Side-chain changes in a minibinder against a GntR family transcriptional regulator

The target, a GntR family transcriptional regulator: MAEIGKYNVLKVVKDLDFGLYLDGGEELGEILIPRRYVPVNCTVGNELEVFIYLDSEDRLIATTEMPEATVGEFAFLEAVSVSKVGAFLNWGLPKDLLVPFREQKMDIEKGKKYVVYIYLDDESRRIAGSTKIEKFLDNLPPNYHVGQQVDLMVFNQSELGYKAIVNGMHTGIIYDNEVFRNLKKGEKIKGYIKKVREDDKIDLVLEKPGYGKVDGIAQALLERLKKANGFIDITDKSPADEIARRLGISKKNFKKAVGALYKQKIITIEAGGIRLLE

The starting minibinder, 67 residues long: DEDEELIEEFIKRAVKAKSEEQFFQLVFELKDRGGKKVVREFWRQLAKEAGNHKFIRQILEEYNIDQ

A model of the two together, with the target as the first chain:
């Protein structure tokens, strides 16, 4: 089923001088893609991936251009004008994204960028934005596990740290003692779940636990373990010449590397060797 | 009670939603009227509808919600 404000793969059903008509199904009907957006060699019967929205006359229109985000997503967008109906933000299409006054958490100023949620107004079928982003966050259970990699968009900074949108769905906090550079509003980064609290608050870190910083010798041993399918049958009791021959390091450095990886919970030490924990 | 009646109303509306967008608009409205605790209970009760409604099952699976 074709969806307004989303990418759709639709079949070409008519080919006219000014563009193609795509099959939008029973609910949306035939949808125009103007000729300028049509790829070469696209004819009736072909399928085309398009974004569907309303043009300035409120008619359904398709494009092969890509907005910075679609309905149900967050974006960091520049305001290009303010009018009596709201602010207009550049989101990558010729028709700017309207943020109505009722959807503004703060006054929007031309030339500044804002984190917005993009939504579809069911009544008008128009796509609009909201800077009241908190109402679109934390609306479902945060079923994340500790160590899970997540996508983050930074949206605020406080004395405690940075607030970020987690996977486009939840609010999380990256505390100041867990970050070693300045983060910018709107910045998209990878992070990891540190903890989901009982009240569903989410604590974040920017580095995966357990694979932080190991020294060069420990890193070399770790790479050897990965190539050996997670196990090497060498222990602290192995002869030093065997360790040097097989691993290229001294027995002293082997012991240091094993100790470092074990302390970081990257490996386990067995009677017959060392094993990668993952 | 009033929270339980609200949740029952929104469950009935949610199983009739025809798109993910319509579904989440209902959830946003529910949070506005009943707060985060009501929304949490809504999701818990909605999981019971997964066997009867393919769309609800798809939503729960997409967002990794326990059933």
């Amino acid at each position: 089923m074709a969806e307004i404000g989303k990418y759709n793969v639709l079949k070409v059903v008519k080919d006219l001088d000014f563009g193609l008509y795509l099959d939008g199904g029973e609910e949306l009907g035939e949808i125009l893609i103007p000729r300028r957006y049509v790829p070469v060699n696209c004819t009736v019967g072909n399928e085309l991936e398009v974004f569907i929205y309303l043009d300035s006359e409120d008619r359904l229109i398709a494009t092969t251009e890509m907005p910075e985000a679609t309905v149900g997503e967050f974006a960091f967008l520049e305001a290009v004008s303010v009018s009596k109906v709201g602010a207009f933000l550049n989101w990558g299409l010729p028709k700017d994204l309207l943020v109505p006054f009722r959807e503004q958490k703060m006054d929007i100023e031309k030339g500044k960028k804002y984190v917005v949620y993009i939504y579809l107004d069911d009544e008008s079928r128009r796509i609009a934005g909201s800077t009241k982003i908190e109402k679109f966050l934390d609306n479902l259970p945060p079923n994340y596990h500790v160590g899970q990699q997540v996508d983050l968009m930074v949206f605020n900074q406080s004395e405690l740290g940075y607030k970020a949108i987690v996977n486009g769905m939840h609010t999380g906090i990256i505390y100041d003692n867990e970050v070693f550079r300045n983060l910018k509003k709107g910045e998209k980064i990878k992070g990891y779940i540190k903890k989901v609290r009982e009240d569903d608050k989410i604590d974040l870190v920017l580095e995966k636990p357990g694979y932080g910083k190991v020294d060069g010798i420990a890193q070399a041993l770790l790479e050897r373990l990965k190539k050996a399918n997670g196990f090497i049958d060498i222990t602290d009791k192995s002869p030093a010449d065997e360790i040097a021959r097989r691993l290229g390091i001294s027995k002293k450095n082997f012991k240091k590397a094993v100790g470092a990886l074990y302390k970081q919970k990257i490996i386990t030490i067995e009677a017959g060797g060392i094993r990668l924990l993952e | 009670d009033e929270d339980e009646e609200l949740i029952e109303e929104f469950i009935k509306r949610a199983v009739k939603a025809k798109s993910e967008e319509q579904f989440f608009q209902l959830v946003f409205e529910l949070k506005d009227r009943g707060g985060k605790k009501v929304v949490r209970e809504f999701w818990r009760q909605l999981a019971k509808e997964a066997g009867n409604h393919k769309f609800i099952r798809q939503i729960l699976e997409e967002y990794n919600i326990d059933q």

The site centered on the target's helical residues E134 to F136 and the loop that followed, through N143, with Y117, M169 and D200 also taking part. Structures and outcomes alike were computed rather than measured, so every effect on binding here is a prediction.

From the binder's second helix, V27 lay against target N139, F28 covered target Y117, F136 and N139, and K31 hydrogen-bonded to N139 and the backbone of target E134 and L137. From the third helix, R40 formed a salt bridge with target D200, while W43 hydrogen-bonded to the target's N139 backbone and rested on L140 and P141. Binder Y63, N64 and I65 extended the interface to target M169 and N143. Each round introduced substitutions into the template, the best binder so far.

Round 1, S19V+K31F+R40E, gave a large predicted loss. The variant could not be placed reliably on the target. Phenylalanine cannot make the side-chain hydrogen bonds of binder K31, and glutamate at 40 would face the like charge of target D200, so either could have contributed. Binder S19, in a loop, had held no consistent contact.

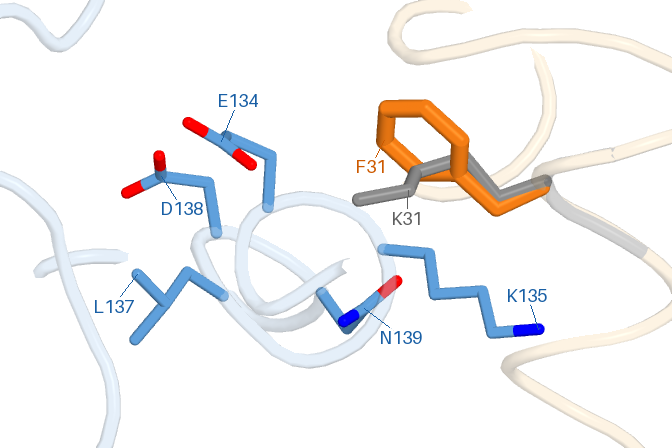
Binder K31F is overlaid on the template's pose near target E134 and N139, with the old side chain gray, the new one orange and target residues blue. Dashes in these pictures mark polar contacts in a single prediction; only those that persist from model to model count as bonds in the text.

Round 2 tried F28H+K31I+R40I, also a large predicted loss. Binder H28 left the target's aromatic patch, I31 touched target N139 without hydrogen bonding, and I40 traded the salt bridge for contact with target L140 and P141. The binder shifted, and its K36 took over the bonds to the target backbone, apparently without making up the difference.

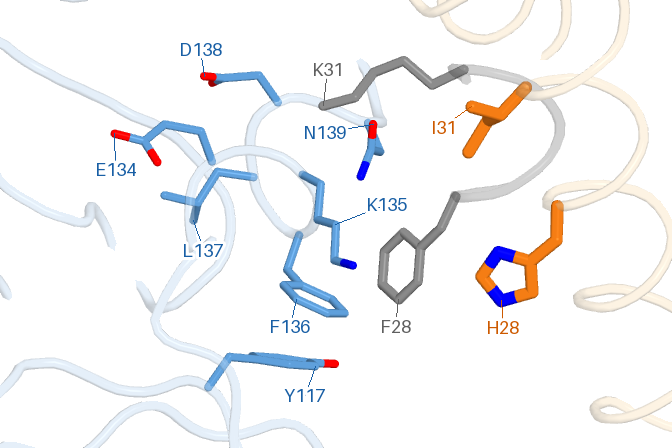
Binder K31I and F28H are shown with target Y117, F136 and N139.

In round 3, K31N+R40K+N64G produced a predicted loss. Binder N31 still hydrogen-bonded to target N139 but no longer to the E134 and L137 backbone, probably because asparagine is shorter than lysine. Binder K40 only grazed target D200, and G64, in the terminal loop, lost the backbone hydrogen bond to target N143.

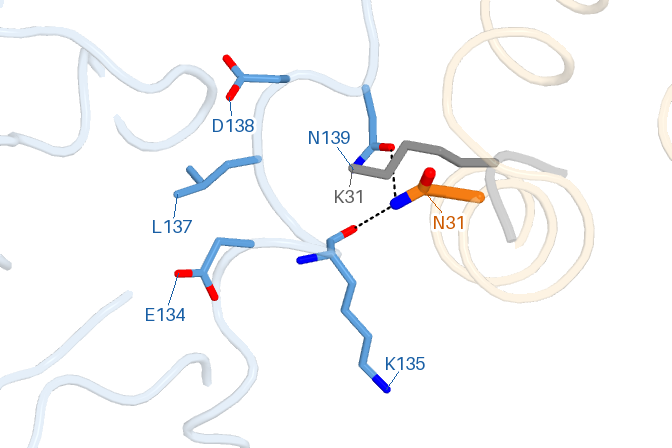
Binder K31N appears beside target E134, L137 and N139.

Round 4 paired V27Y+W43F, and the predicted loss was large. No dependable bound structure emerged, so any explanation is tentative. Tyrosine may have crowded target N139, and phenylalanine lacks the ring NH with which tryptophan can bond to the target backbone.

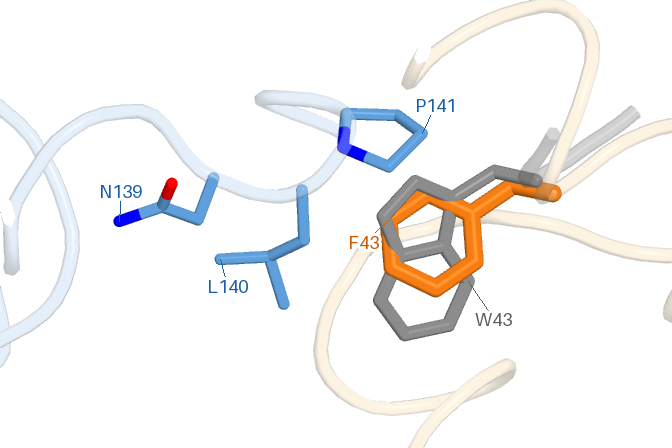
Binder W43F is overlaid on the template's pose beside target N139, L140 and P141.

Round 5, E21N+R40K+R44K, brought a predicted gain. In the binder's second helix, E21 had brushed target V71, and N21 also lightly met L120 and D122. Binder K40 kept the salt bridge with target D200, while position 44 had no lasting contact before or after. Removing a negative charge near target D122 may have helped, although no substitution was isolated. All three entered the template.

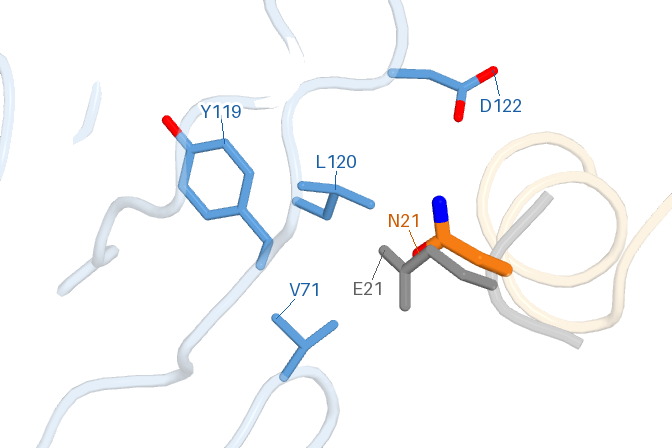
Binder E21N is shown near target V71, L120 and D122.

With Q22H+F28D+N64Q, round 6 showed a predicted loss. Binder H22, in the second helix, dropped the hydrogen bond to target D122. Binder D28 lay against target K135 instead of Y117, F136 and N139, consistent with a carboxylate being poorly suited to an aromatic surface. Binder Q64 preserved the backbone bond to target N143.

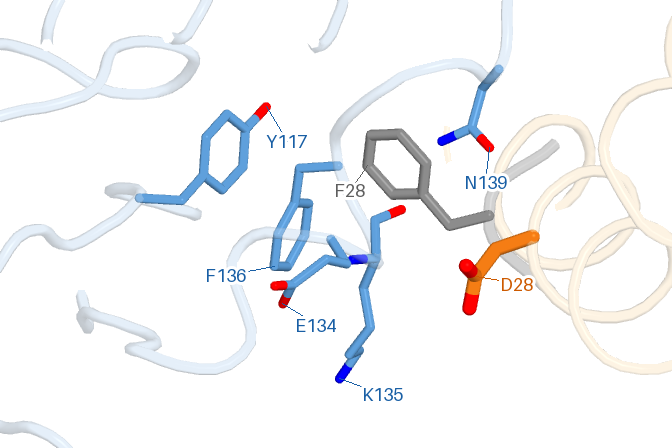
Binder F28D is drawn with target Y117, K135 and F136.

Round 7 applied K31N+N64G and yielded a predicted loss. Binder N31 gave up the bonds to the target backbone, and G64 scarcely reached target N143, although binder K36 picked up a bond to target L137. Since K40 was already in the template, this pair was unfavorable without the third substitution of round 3.

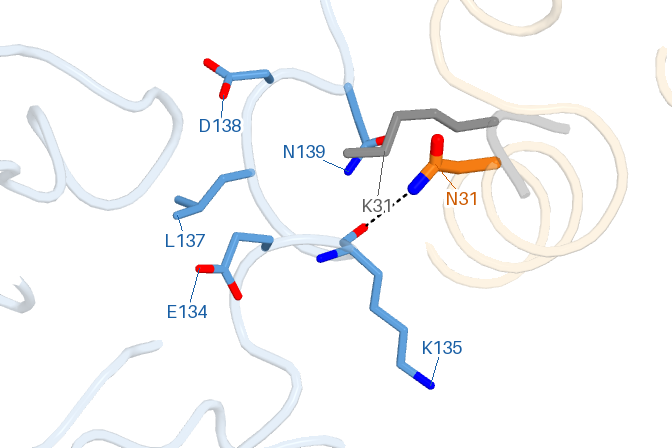
Binder K31N is seen among target K135, L137 and N139.

Round 8, F28L+I65P+D66Y, ended in a predicted loss. Binder L28 retained only target F136, and nearby K31 lost its bond to target E134 and its packing against K135 and N139. In the binder's terminal loop, P65 and Y66 both met target P141, but position 65 no longer covered L140. Thinner packing in either region could have been responsible.

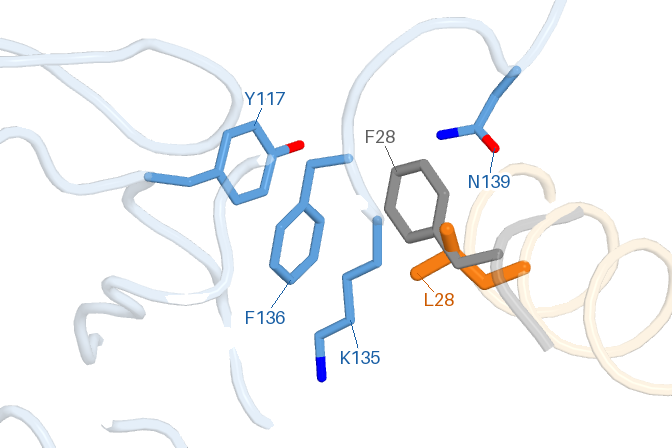
Binder F28L appears with target Y117, F136 and N139.

For V27I+K36H+W43F in round 9, the result was a large predicted loss. Binder I27 stayed against target N139, and H36, in the third helix, gained a hydrogen bond to target D200. Binder F43 still rested on target L140 and P141 but made no bond to the N139 backbone. Together with round 4, this suggested that tryptophan's hydrogen bond mattered, though both rounds also enlarged residue 27.

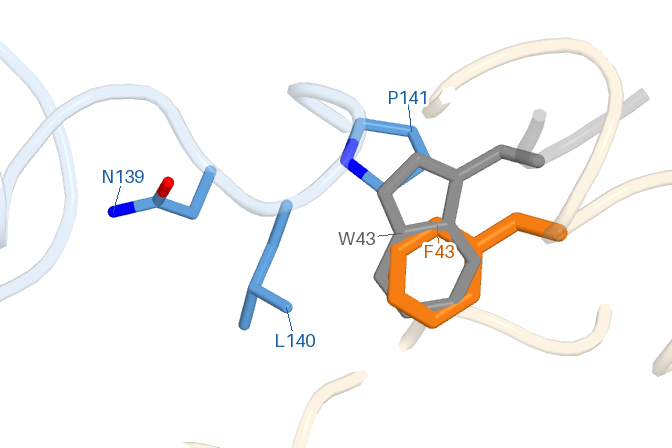
Binder W43F is shown against target N139, L140 and P141.

Round 10 introduced F28V+E62K, a predicted gain. Binder V28 only skimmed target K135, F136 and N139, and K31 lost its bond to target E134. Position 62, in the binder's fourth helix, had no persistent contact with either side chain. The contacts did not explain the gain, though the charge reversal might have acted at longer range. Both substitutions joined the template.

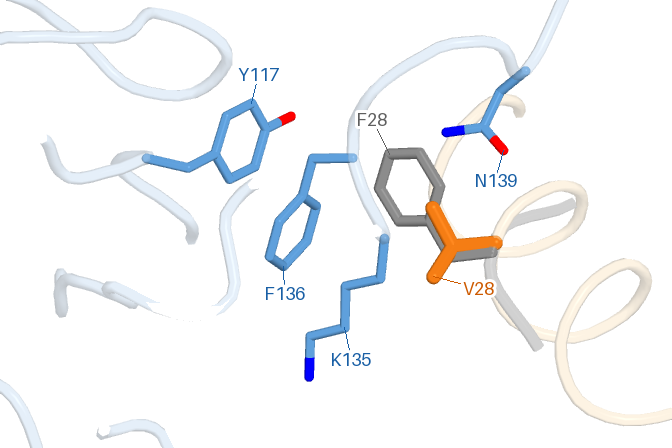
Binder F28V is drawn beside target Y117, K135, F136 and N139.

In round 11, K31N+D32E led to a predicted loss. The longer acid at binder position 32, in the second helix, formed a new salt bridge with target K135. Binder N31 held on to target N139 but lost the L137 backbone, and the added ion pair apparently did not compensate.

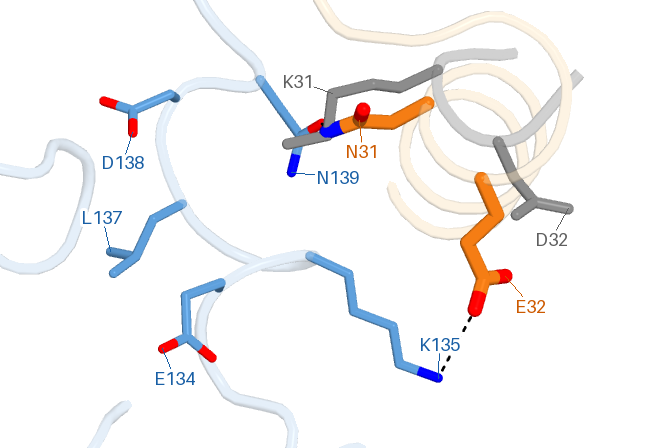
Binder K31N and D32E are shown with target K135, L137 and N139.

Round 12, V28F+K31N, came out as a predicted loss. The restored ring again covered target Y117, F136 and N139, but binder N31 made only glancing contacts, and binder Q25 lost its hydrogen bond to the backbone of target L120. Aromatic packing seemed insufficient to replace those bonds.

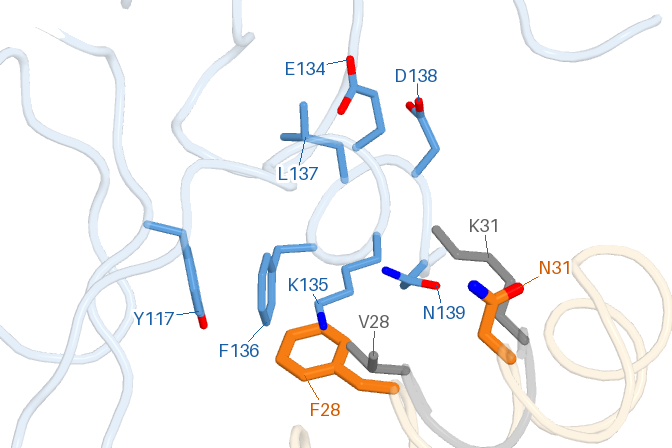
Binder V28F and K31N appear near target Y117, F136 and N139.

Round 13 combined V28F+K31N+D32E, again for a predicted loss. Binder F28 filled the aromatic patch, E32 paired with target K135, and N31 bonded to target N139. Yet the bonds to the target backbone at L137 and L120 were missing, which reinforced the inference that they were hard to replace.

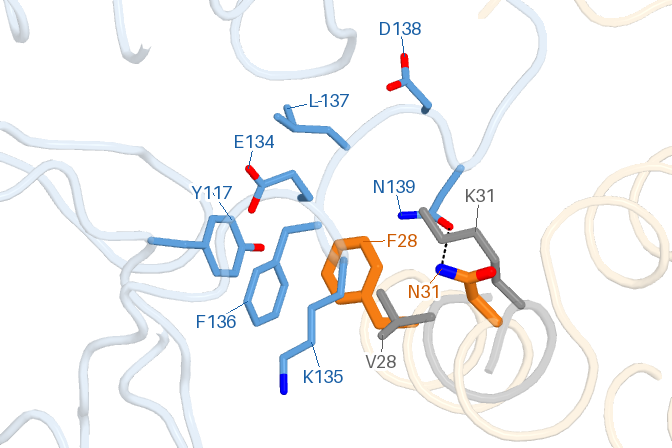
Binder K31N and V28F are seen with target Y117, F136 and L137.

Round 14 made S19T+Q22E+F24M, and a predicted loss followed. Binder T19 settled against target E3, and M24, in the second helix, met target L140 as phenylalanine had. Binder E22 lost a faint contact with target D122. Charge repulsion there or methionine's flexibility may have been costly, but the contacts gave no clear answer.

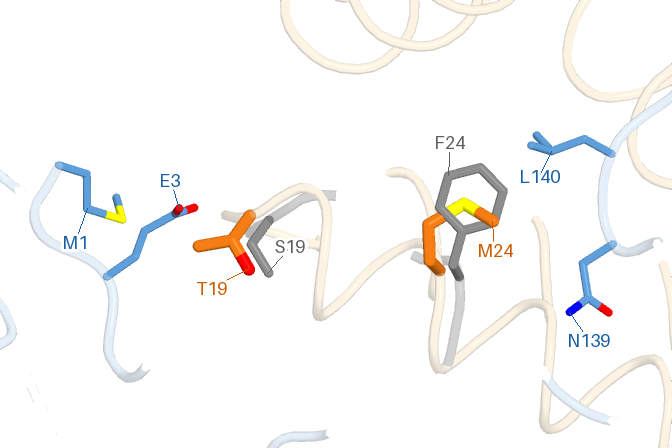
Binder F24M and S19T are drawn with target E3 and L140.

Q22E+K31N, in round 15, likewise registered a predicted loss. Binder E22 remained at the edge of target D122, placing like charges close together, while N31 lacked the bond to target L137. A new salt bridge between binder K36 and target D138 did not appear to offset these changes.

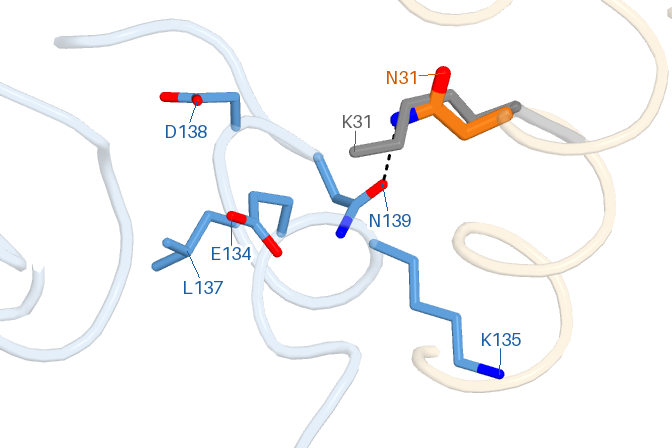
Binder K31N is shown beside target L137, D138 and N139.

Round 16, S19T+L26A+K31N, returned a predicted loss. Binder T19 again lay on target E3, and N31 again missed the target's L137 backbone. Binder position 26 had no stable contact with the target either way, so any effect of alanine probably came through the binder's own packing around its second helix.

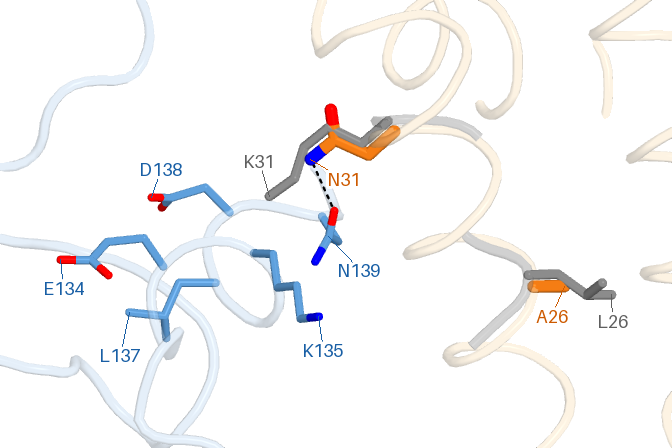
Binder K31N and L26A appear with target L137 and N139.

In round 17, K18H+V28S+V39A caused a large predicted loss. The binder's loop residue 18 lost its salt bridge with target E27, A39 withdrew from a light contact with target N139, and Q25 lost its bond to target L120. Binder S28 gained a hydrogen bond to the backbone of target K135, and other bonds formed elsewhere. The missing charge pair or reduced hydrophobic bulk may have outweighed them.

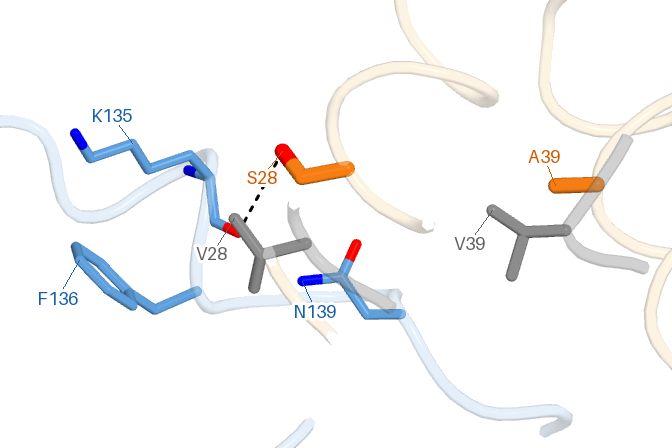
Binder V28S and V39A are shown near target K135, F136 and N139.

The best design was the template from round 10, which carried E21N+F28V+R40K+R44K+E62K. It showed a large predicted gain over the start, and its interface was modeled with confidence.

Its sequence: DEDEELIEEFIKRAVKAKSENQFFQLVVELKDRGGKKVVKEFWKQLAKEAGNHKFIRQILEKYNIDQ

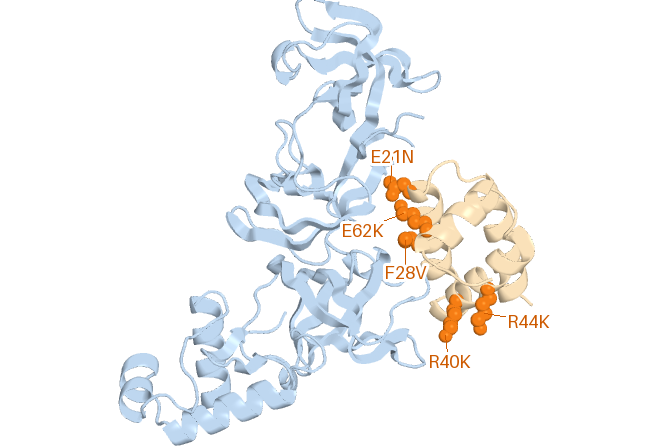
The whole final complex has the target in pale blue, the binder in pale orange and side chains that differ from the start as orange spheres.

Overall, the predictions favored a binder that combined hydrogen bonds with hydrophobic packing along the target's L137 to N143 loop. At binder position 31 they favored lysine, long enough to reach the target's L137 backbone as well as N139. At 43 they favored tryptophan, which bonded to the target's N139 backbone while covering L140 and P141. Every variant that replaced either residue showed a predicted loss, although neither was changed alone. Binder F24, V27, Y63 and I65 supplied the surrounding nonpolar surface, and the N64 backbone held target N143.

Farther out, the predictions favored positive side chains at binder 18 and 40, facing target E27 and D200, and neutral polar ones at 21, 22 and 25, near target L120 and D122. Valine sufficed at binder 28, at least alongside K62, whereas variants with histidine, aspartate, leucine or serine there fared worse. The changes to avoid, on these predictions, were short or nonpolar residues at 31, phenylalanine at 43 together with a bulkier residue 27, loss of the flanking positive charges, and acidic side chains facing the target's own acids.